# Substitutions in an antibody Fv against Helicobacter acylphosphatase

Target, Helicobacter acylphosphatase: MIKTLKIKVTGKVQGVGYRKFSKAKADALKITGWSKNLSDGSVEIYAQGDGVHLENFLSLLKTGPIKAQVEDVKFETIADQNFSHFEILE

Starting Fv, with VH and VL each numbered sequentially: VH: QVQLVQSGAEVKKPGASVKVSCKASGYTNLYFFINWVRQAPRQGLEWMGMILLADDFTRYAQKFKDRVTMTRDTSTSTVYMELSSLRSEDTAVYYCARPGQSELGGENLEYWGQGTLVTVSS VL: DIVMTQTPLSLSVTPGQPASISCRSSESLQVSEGNTTLYWYLHKPGQPPQLLIYLASNRESGVPDRFSGSGSGTDFTLKISRVEAEDVGVYYCMQNKLFPYTFGGGTKVEIK

The two are predicted to dock like this:
């Protein structure tokens, strides 16, 4: 079943390659959406895909890239949106 | 039906390495983590790490990071956990486990292997 | 690491009576509305652990309805409404909010 999640990742997660990591894993899992650095130091991610693949994606987001220190991964299910691919927003 | 079948018991000396296999069957995709959990005698359960079958991604508990290596062979649906520089406190039953296929059920570790006893003694 | 604390360490129950096991986490396990990354397992001697409850309150398929999970935030409870002989073993809570995944110390349930 296709679902859409709004995700917030907190910790040492900006300037460590987190959004690039998230895109690589999303593409491998056929997840569309985007990732963006927020002004409070967190990374916001919208992710749309199969619910099982989203489960794996959340697990990968808890790890992050090697330089990241992830302190929290929170999410909520939101209404589906039209995404064609997963992109990094600046 | 999903099954996880592990390799047999092992006896090792301190300083050696052990490689435990976990063969998964009864499923059609590779998008789940195989987790490794151990239990030493008279102790609780301890998570060691996990490996994703789809792209060989691994995450290890910090305690084991320098001694554990997890690998996969997708052609046989088998994962391996290798623990090096063994000590007597590594004597334990080692389990592989994976989540069910329910959507957003978390790492619910629904399926477990039968366990592999590793004994480390002089 | 998130510390998981279980009480009691052991529990001796008359057959047919209720049992209640507490698990506390060192920080909130909530990751979304309705999703709290807390799990309950039963580990019987000679068998691998068995999943009973996922996401704090959801009963795994095939688990009898006498088992129920509740709680949120940092305080969680597993209840067995009527303990049966087959329920003997060590019960563990586990969190997977953050790595490393961590288990509680276990609660041994015995029939007296």
């Amino acid at each position: 079943m296709i679902k859409t999640l709004k995700i917030k990742v907190t910790g040492k997660v900006q300037g460590v390659g987190y959004r690039k990591f998230s895109k690589a894993k999303a593409d491998a899992l056929k997840i569309t959406g985007w990732s963006k650095n927020l002004s409070d130091g967190s990374v916001e991610i919208y992710a749309q895909g199969d619910g099982v693949h989203l489960e794996n994606f959340l697990s990968l987001l808890k790890t992050g890239p090697i330089k990241a220190q992830v302190e929290d991964v929170k999410f909520e299910t939101i209404a589906d949106q039209n995404f064609s691919h997963f992109e990094i927003l600046e | 039906q999903v099954q996880l079948v592990q390799s047999g018991a092992e006896v090792k000396k301190p300083g050696a390495s052990v490689k435990v296999s976990c063969k998964a069957s009864g499923y059609t995709n590779l998008y789940f983590f195989i987790n490794w959990v151990r239990q030493a005698p008279r102790q609780g359960l301890e998570w060691m790490g996990m490996i994703l079958l789809a792209d060989d991604f691994t995450r290890y508990a910090q305690k084991f990071k320098d001694r554990v290596t997890m690998t996969r062979d997708t052609s046989t649906s088998t994962v391996y956990m290798e623990l090096s520089s063994l000590r007597s406190e590594d004597t334990a039953v080692y389990y592989c486990a994976r989540p069910g296929q329910s959507e957003l059920g978390g790492e619910n570790l629904e399926y477990w292997g039968q366990g592999t006893l590793v004994t480390v003694s002089s | 690491d998130i510390v998981m604390t279980q009480t009691p360490l052991s529990l001796s129950v008359t057959p047919g009576q209720p049992a209640s096991i507490s698990c506390r986490s060192s920080e909130s396990l909530q990751v979304s509305e309705g999703n709290t990354t807390l799990y309950w397992y039963l580990h019987k001697p000679g068998q691998p652990p068995q999943l009973l409850i996922y996401l704090a309150s959801n009963r795994e398929s095939g688990v009898p309805d006498r088992f129920s999970g509740s709680g949120s935030g940092t305080d969680f409870t597993l209840k067995i409404s009527r303990v049966e002989a087959e329920d003997v073993g060590v019960y563990y809570c586990m969190q997977n909010k953050l790595f490393p995944y961590t288990f509680g110390g276990g609660t041994k349930v015995e029939i007296k």

All structures and binding effects described here come from computation, not measurement.

## 1. VH F32Y

VH F32Y is predicted to bind worse than the starting design, which remains the baseline. VH Phe32, in CDR-H1, only grazes target Asn56. The mutant cannot be placed reliably on the target, so the cost of the added hydroxyl is unexplained.

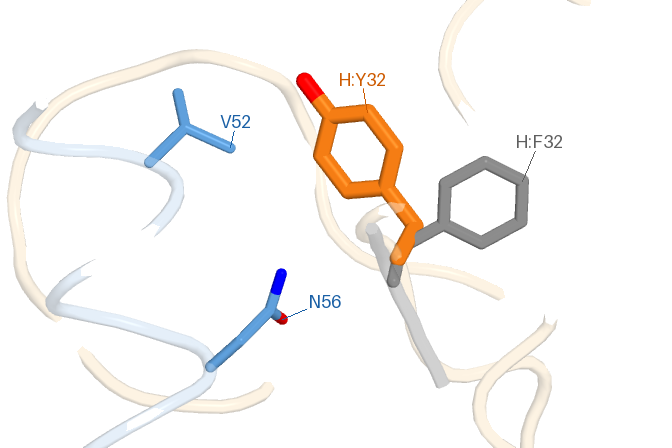
VH F32Y, with the old side chain in gray, the new one in orange, and target Val52 and Asn56 in blue. Throughout, dashed lines are the polar contacts of just the one model drawn; the discussion ignores those that don't recur across predictions.

## 2. VH F57Q / VL F99L

Together, VH F57Q / VL F99L make predicted binding far worse. In the baseline, VH Phe57 of CDR-H2 lies against target Phe21, Lys25, Leu60 and Thr63, while VL Phe99 of CDR-L3 meets target Lys62 and Thr63. Both rings beside Thr63 go at once and no dependable complex emerges, so this mutant alone cannot apportion the loss.

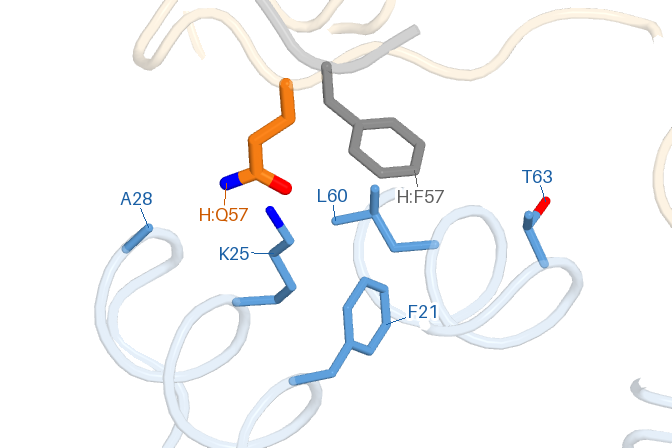
VH F57Q beside target Phe21, Lys25, Ala28, Leu60 and Thr63.

## 3. VH F57Q

On its own, VH F57Q is predicted to bind worse. Its placement is uncertain, but a polar amide probably suits the largely nonpolar patch around target Phe21 and Leu60 poorly. The loss is smaller than in mutant 2, suggesting that VL F99L adds a penalty there.

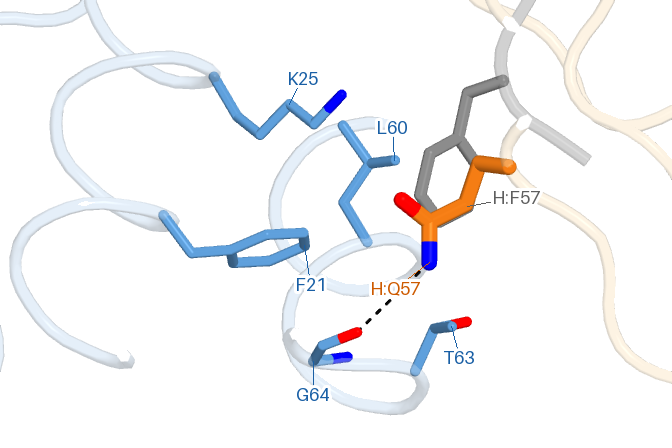
VH F57Q with target Phe21, Lys25, Leu60, Thr63 and Gly64.

## 4. VL S32G

Predicted binding is far worse with VL S32G. VL Ser32, in CDR-L1, rests against target Phe75. Glycine removes that side chain and may also loosen a loop whose neighboring VL Val31 pairs with the Phe75 backbone, though there is no trustworthy mutant structure to confirm this.

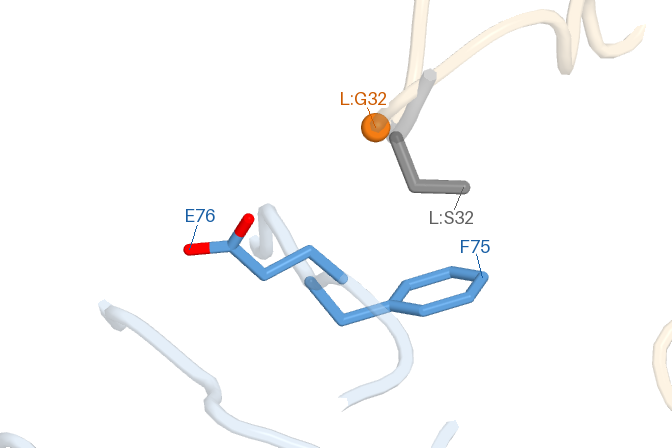
VL S32G near target Phe75 and Glu76.

## 5. VH G105M / VL V31F

VH G105M / VL V31F leaves predicted binding about the same and is not kept. In CDR-H3, VH Met105 trades the glycine's backbone hydrogen bond to target Glu55 for contact with target Lys62. VL Phe31 gives up the valine's backbone pairing and packing with target Phe75, lying instead against target Lys62 and Val70 through Val73.

The whole Fv shifts. VH Met50 and Leu52 reach target Thr63 and Leu60, respectively, while VH Tyr31 and Arg59 lose hydrogen bonds. New packing appears to offset what is lost.

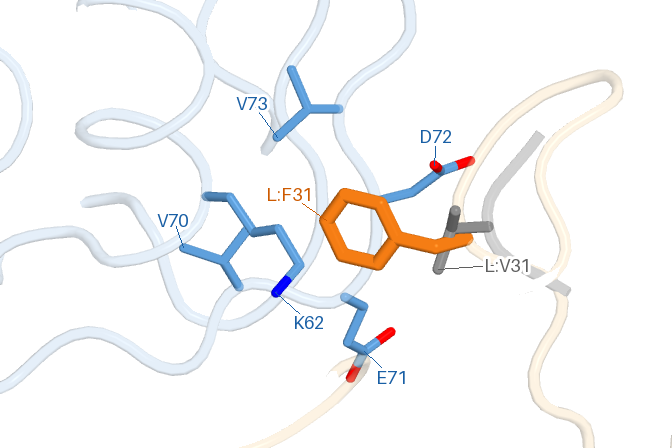
VL V31F, with the old binder laid onto the new pose, beside target Lys62, Val70, Glu71, Asp72 and Val73.

## 6. VL F99I

VL F99I is predicted to bind far better and becomes the baseline. Where phenylalanine touches target Lys62 and Thr63, isoleucine touches only Thr63. Elsewhere, VH Tyr31 gains packing against target Asn56, and VH Arg59 moves its hydrogen bond from target Thr63 to the Gly64 backbone.

A compact, beta-branched side chain may let the surrounding loops seat better. Shape probably matters as well as size, since leucine shows no such benefit in mutant 2.

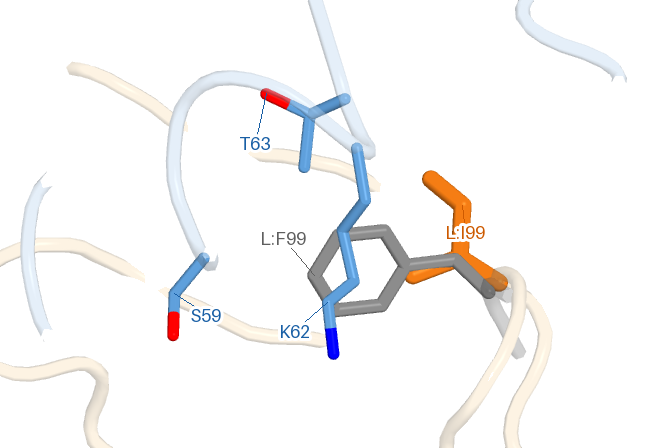
VL F99I alongside target Ser59, Lys62 and Thr63.

## 7. VH D55N

With VH D55N, the Fv is predicted to bind far worse than the new baseline. VH Asp55, in CDR-H2, forms a salt bridge with target Lys25. Asparagine is similar in size but neutral, which points to the charge as the useful feature, although the mutant's binding mode is unresolved.

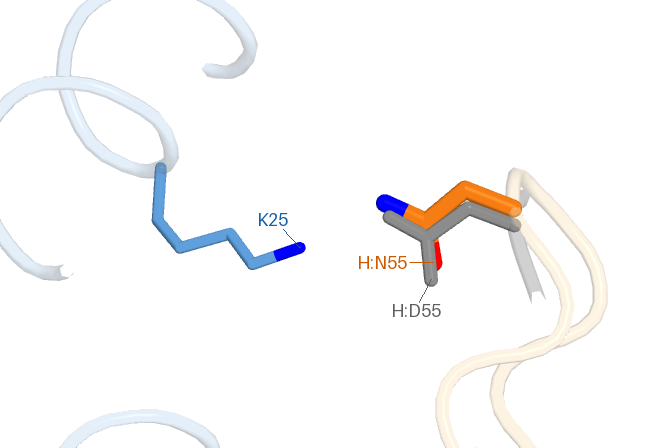
VH D55N, laid onto the baseline pose, opposite target Lys25.

## 8. VL N96W

VL N96W makes predicted binding far worse. This CDR-L3 position keeps its backbone hydrogen bond to target Lys62, but VH Gly106 loses its own to target Glu55. The bulky indole may disturb CDR-H3, though that change hardly accounts for so large a drop.

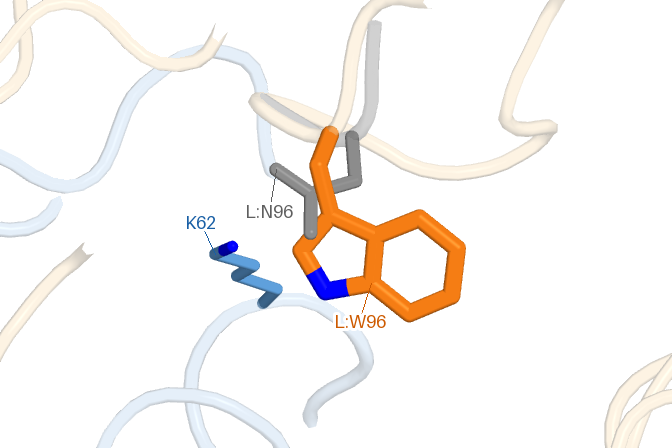
VL N96W next to target Lys62.

## 9. VH L52R/F57Y

The double mutant VH L52R/F57Y is predicted to bind far worse. In the baseline, VH Leu52 sits at the fringe of target Leu60, and VH Phe57 covers target Phe21, Leu60 and Thr63. Bringing a charge and a hydroxyl to this nonpolar patch is plausibly costly, but the modelled complex is unreliable and neither substitution is tested alone.

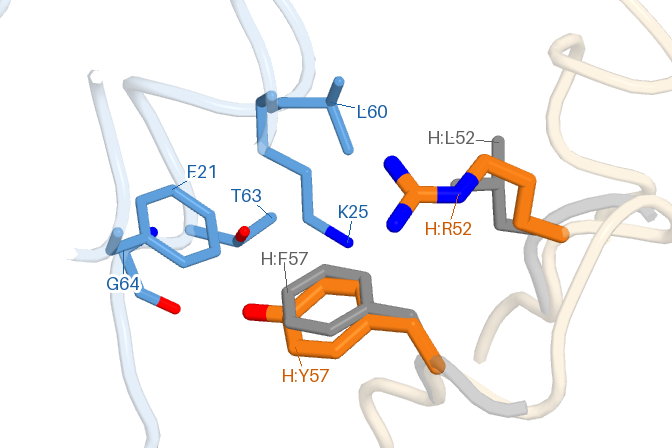
VH L52R/F57Y, laid onto the baseline pose, with target Phe21, Lys25, Leu60, Thr63 and Gly64.

## 10. VH Y31L/G106F

For VH Y31L/G106F, computed binding is far worse. VH Tyr31 lies against target Ala28, Leu29 and Asn56, whereas leucine meets Leu29 and His53. VH Phe106 adds contact with target Leu58 and Phe75, and both positions keep their backbone hydrogen bonds. Losing the tyrosine ring or the glycine's flexibility could be responsible; the contacts do not settle which.

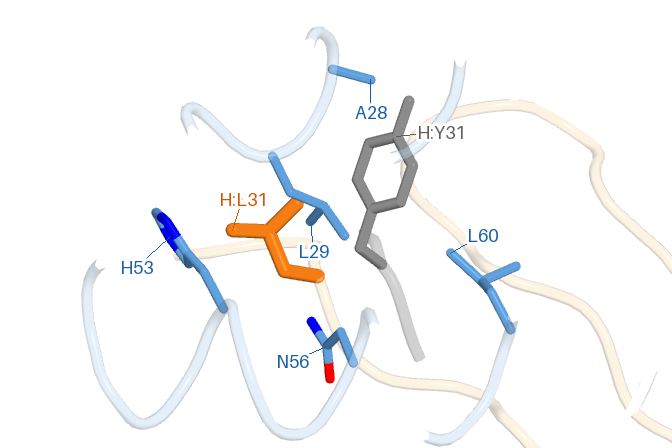
VH Y31L among target Ala28, Leu29, His53, Asn56 and Leu60.

## 11. VH R59L/G106Y

VH R59L/G106Y is expected to bind far worse. In the baseline, VH Arg59 touches target Thr63 and Ile66 and hydrogen-bonds to the backbone of target Gly64 and Pro65. A leucine side chain cannot make such bonds, and tyrosine may crowd CDR-H3 near target Glu55. With no credible structure for the pair, either explanation remains possible.

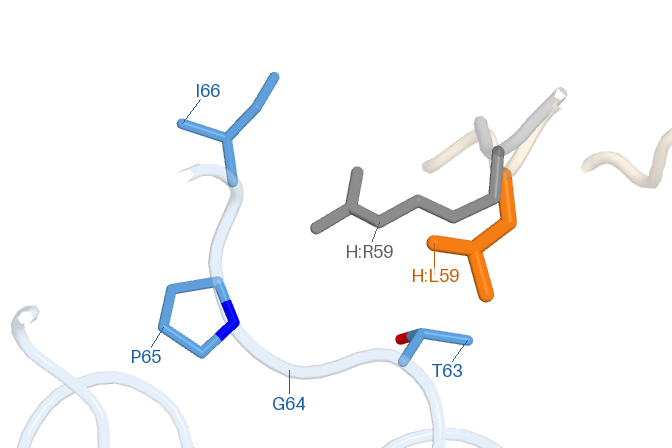
VH R59L, laid onto the baseline pose, by target Thr63, Gly64, Pro65 and Ile66.

## 12. VL N35F/L98R

VL N35F/L98R is predicted to bind better, and both substitutions join the baseline. VL Asn35 scarcely reaches target Phe75, but phenylalanine settles against it. VL Arg98 retains the leucine's contact with target Glu71, adding a hydrogen bond to that residue's backbone and a salt bridge to target Asp72.

VL Ser32 and Tyr101 also gain hydrogen bonds, to the target's Phe75 backbone and Lys62 respectively, although VL Glu27 now approaches the like-charged target Asp72. Ring against ring and cation against acid both look favorable, but their shares cannot be separated here.

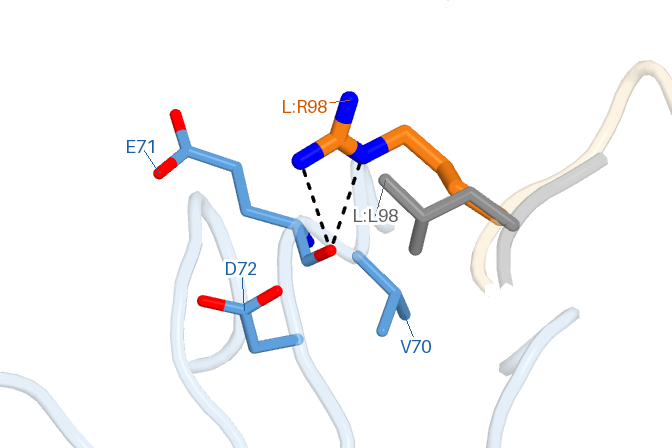
VL L98R facing target Val70, Glu71 and Asp72.

## 13. VH F33L/E107Y

Predicted binding is essentially unchanged by VH F33L/E107Y, so the baseline stays. VH Leu33 covers target Ser59 and Leu60 as the phenylalanine does. VH Tyr107 keeps the backbone hydrogen bond to target Glu55, but replaces the glutamate's hydrogen bond to target Ser59 and salt bridge to target Lys62 with packing against Glu55 and Ser59. That packing may compensate for these losses and for the hydrogen bond that VL Tyr101 also gives up.

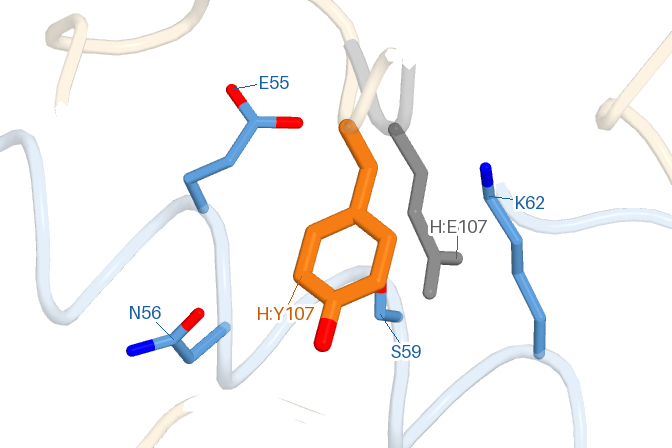
VH E107Y with target Glu55, Asn56, Ser59 and Lys62.

## 14. VH F57L

VH F57L gives better predicted binding and is carried into the baseline. Leucine keeps contact with target Phe21 and Thr63 but not Leu60. Meanwhile VL Ile99 reaches target Lys62, and VH Arg59 leaves target Ile66. Given the glutamine result, this site seems to favor a nonpolar side chain without needing a ring, although the contacts do not clearly explain leucine's advantage.

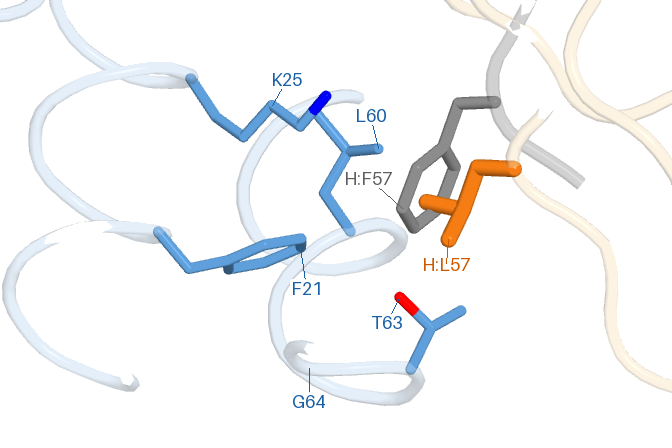
VH F57L beside target Phe21, Lys25, Leu60, Thr63 and Gly64.

## 15. VL R98V

The VL R98V mutant is predicted to bind worse. Valine only brushes target Glu71 and loses both the hydrogen bond to its backbone and the salt bridge to target Asp72. VL Glu27 no longer sits near that aspartate, but any relief seems insufficient. This supports a contribution from the arginine itself.

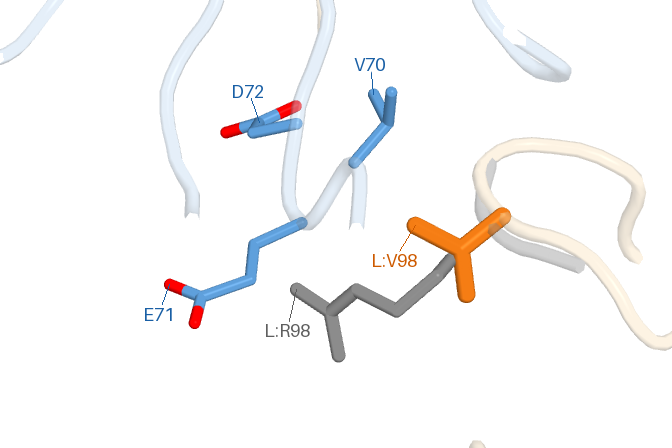
VL R98V near target Val70, Glu71 and Asp72.

## 16. VH G106K

VH G106K is predicted to bind about as well as the baseline and is not adopted. Lysine loses the glycine's backbone hydrogen bond to target Glu55 and forms no salt bridge in return. VH Phe32 and Glu103 lose packing, while VH Leu52 gains contact with target Leu60 and VH Arg59 bonds to the target's Pro65 backbone. Gains in CDR-H2 may balance the losses elsewhere.

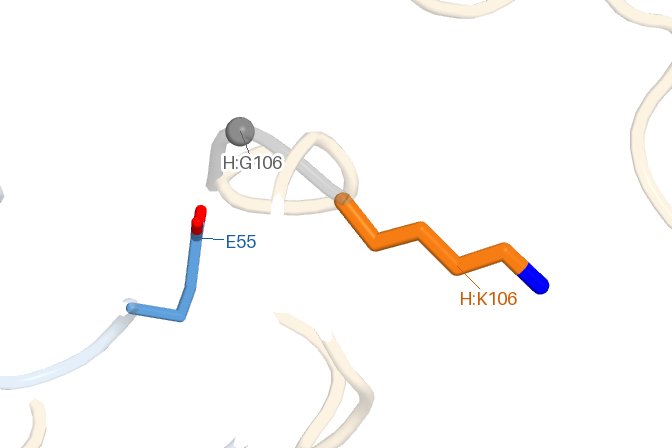
VH G106K next to target Glu55.

## 17. VL N96D

With VL N96D, predicted binding is far worse. VL Asn96 makes a backbone hydrogen bond to target Lys62, a residue already paired with VH Glu107. Another carboxylate here might repel that glutamate or be costly to bury, but the mutant's position on the target is too uncertain to tell. Together with the tryptophan result, this suggests a preference for a small, neutral residue.

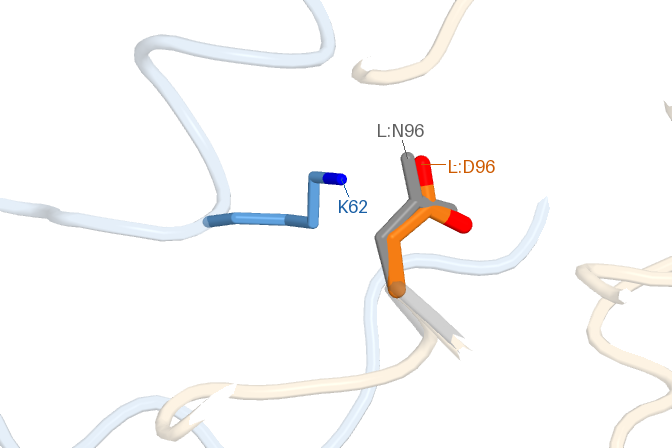
VL N96D, laid onto the baseline pose, with target Lys62.

## The best design and what the target favors

The best design is mutant 14, which carries VH F57L and VL N35F/L98R/F99I. It is predicted to bind far better than the start, and its interface is modelled with confidence.

Final sequence: VH: QVQLVQSGAEVKKPGASVKVSCKASGYTNLYFFINWVRQAPRQGLEWMGMILLADDLTRYAQKFKDRVTMTRDTSTSTVYMELSSLRSEDTAVYYCARPGQSELGGENLEYWGQGTLVTVSS VL: DIVMTQTPLSLSVTPGQPASISCRSSESLQVSEGFTTLYWYLHKPGQPPQLLIYLASNRESGVPDRFSGSGSGTDFTLKISRVEAEDVGVYYCMQNKRIPYTFGGGTKVEIK

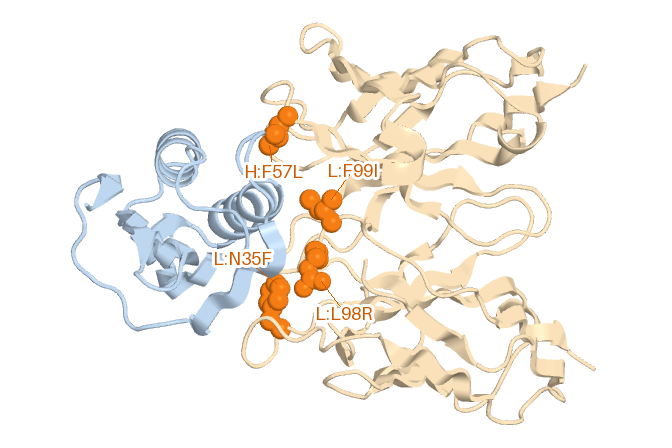
The final complex, with the target in pale blue, the Fv in pale orange and the side chains that differ from the start as orange spheres.

Around target Phe21, Lys62 and Thr63, the predictions favor medium-sized aliphatic side chains: leucine at VH 57 and isoleucine at VL 99. On either side they favor complementary charges, with VH Asp55 against target Lys25 and VL Arg98 against target Glu71 and Asp72. Target Phe75 is held by VL Val31, Ser32 and Phe35, although the benefit of that last ring is never isolated.

Along the target helix, the preferred model keeps CDR-H3 backbone hydrogen bonds to Glu55, with VH Tyr31 at Asn56, VL Asn96 at Lys62 and VH Arg59 at Thr63. Mutants with larger residues at VH 105 to 107 bring no predicted gain, even when they add contacts.

The predictions argue against polar residues at VH 57, neutralizing VH Asp55, tyrosine at VH 32, glycine at VL 32, valine at VL 98, and bulk or negative charge at VL 96. Overall, they favor side chains that match the local shape and charge while preserving the backbone hydrogen bonds.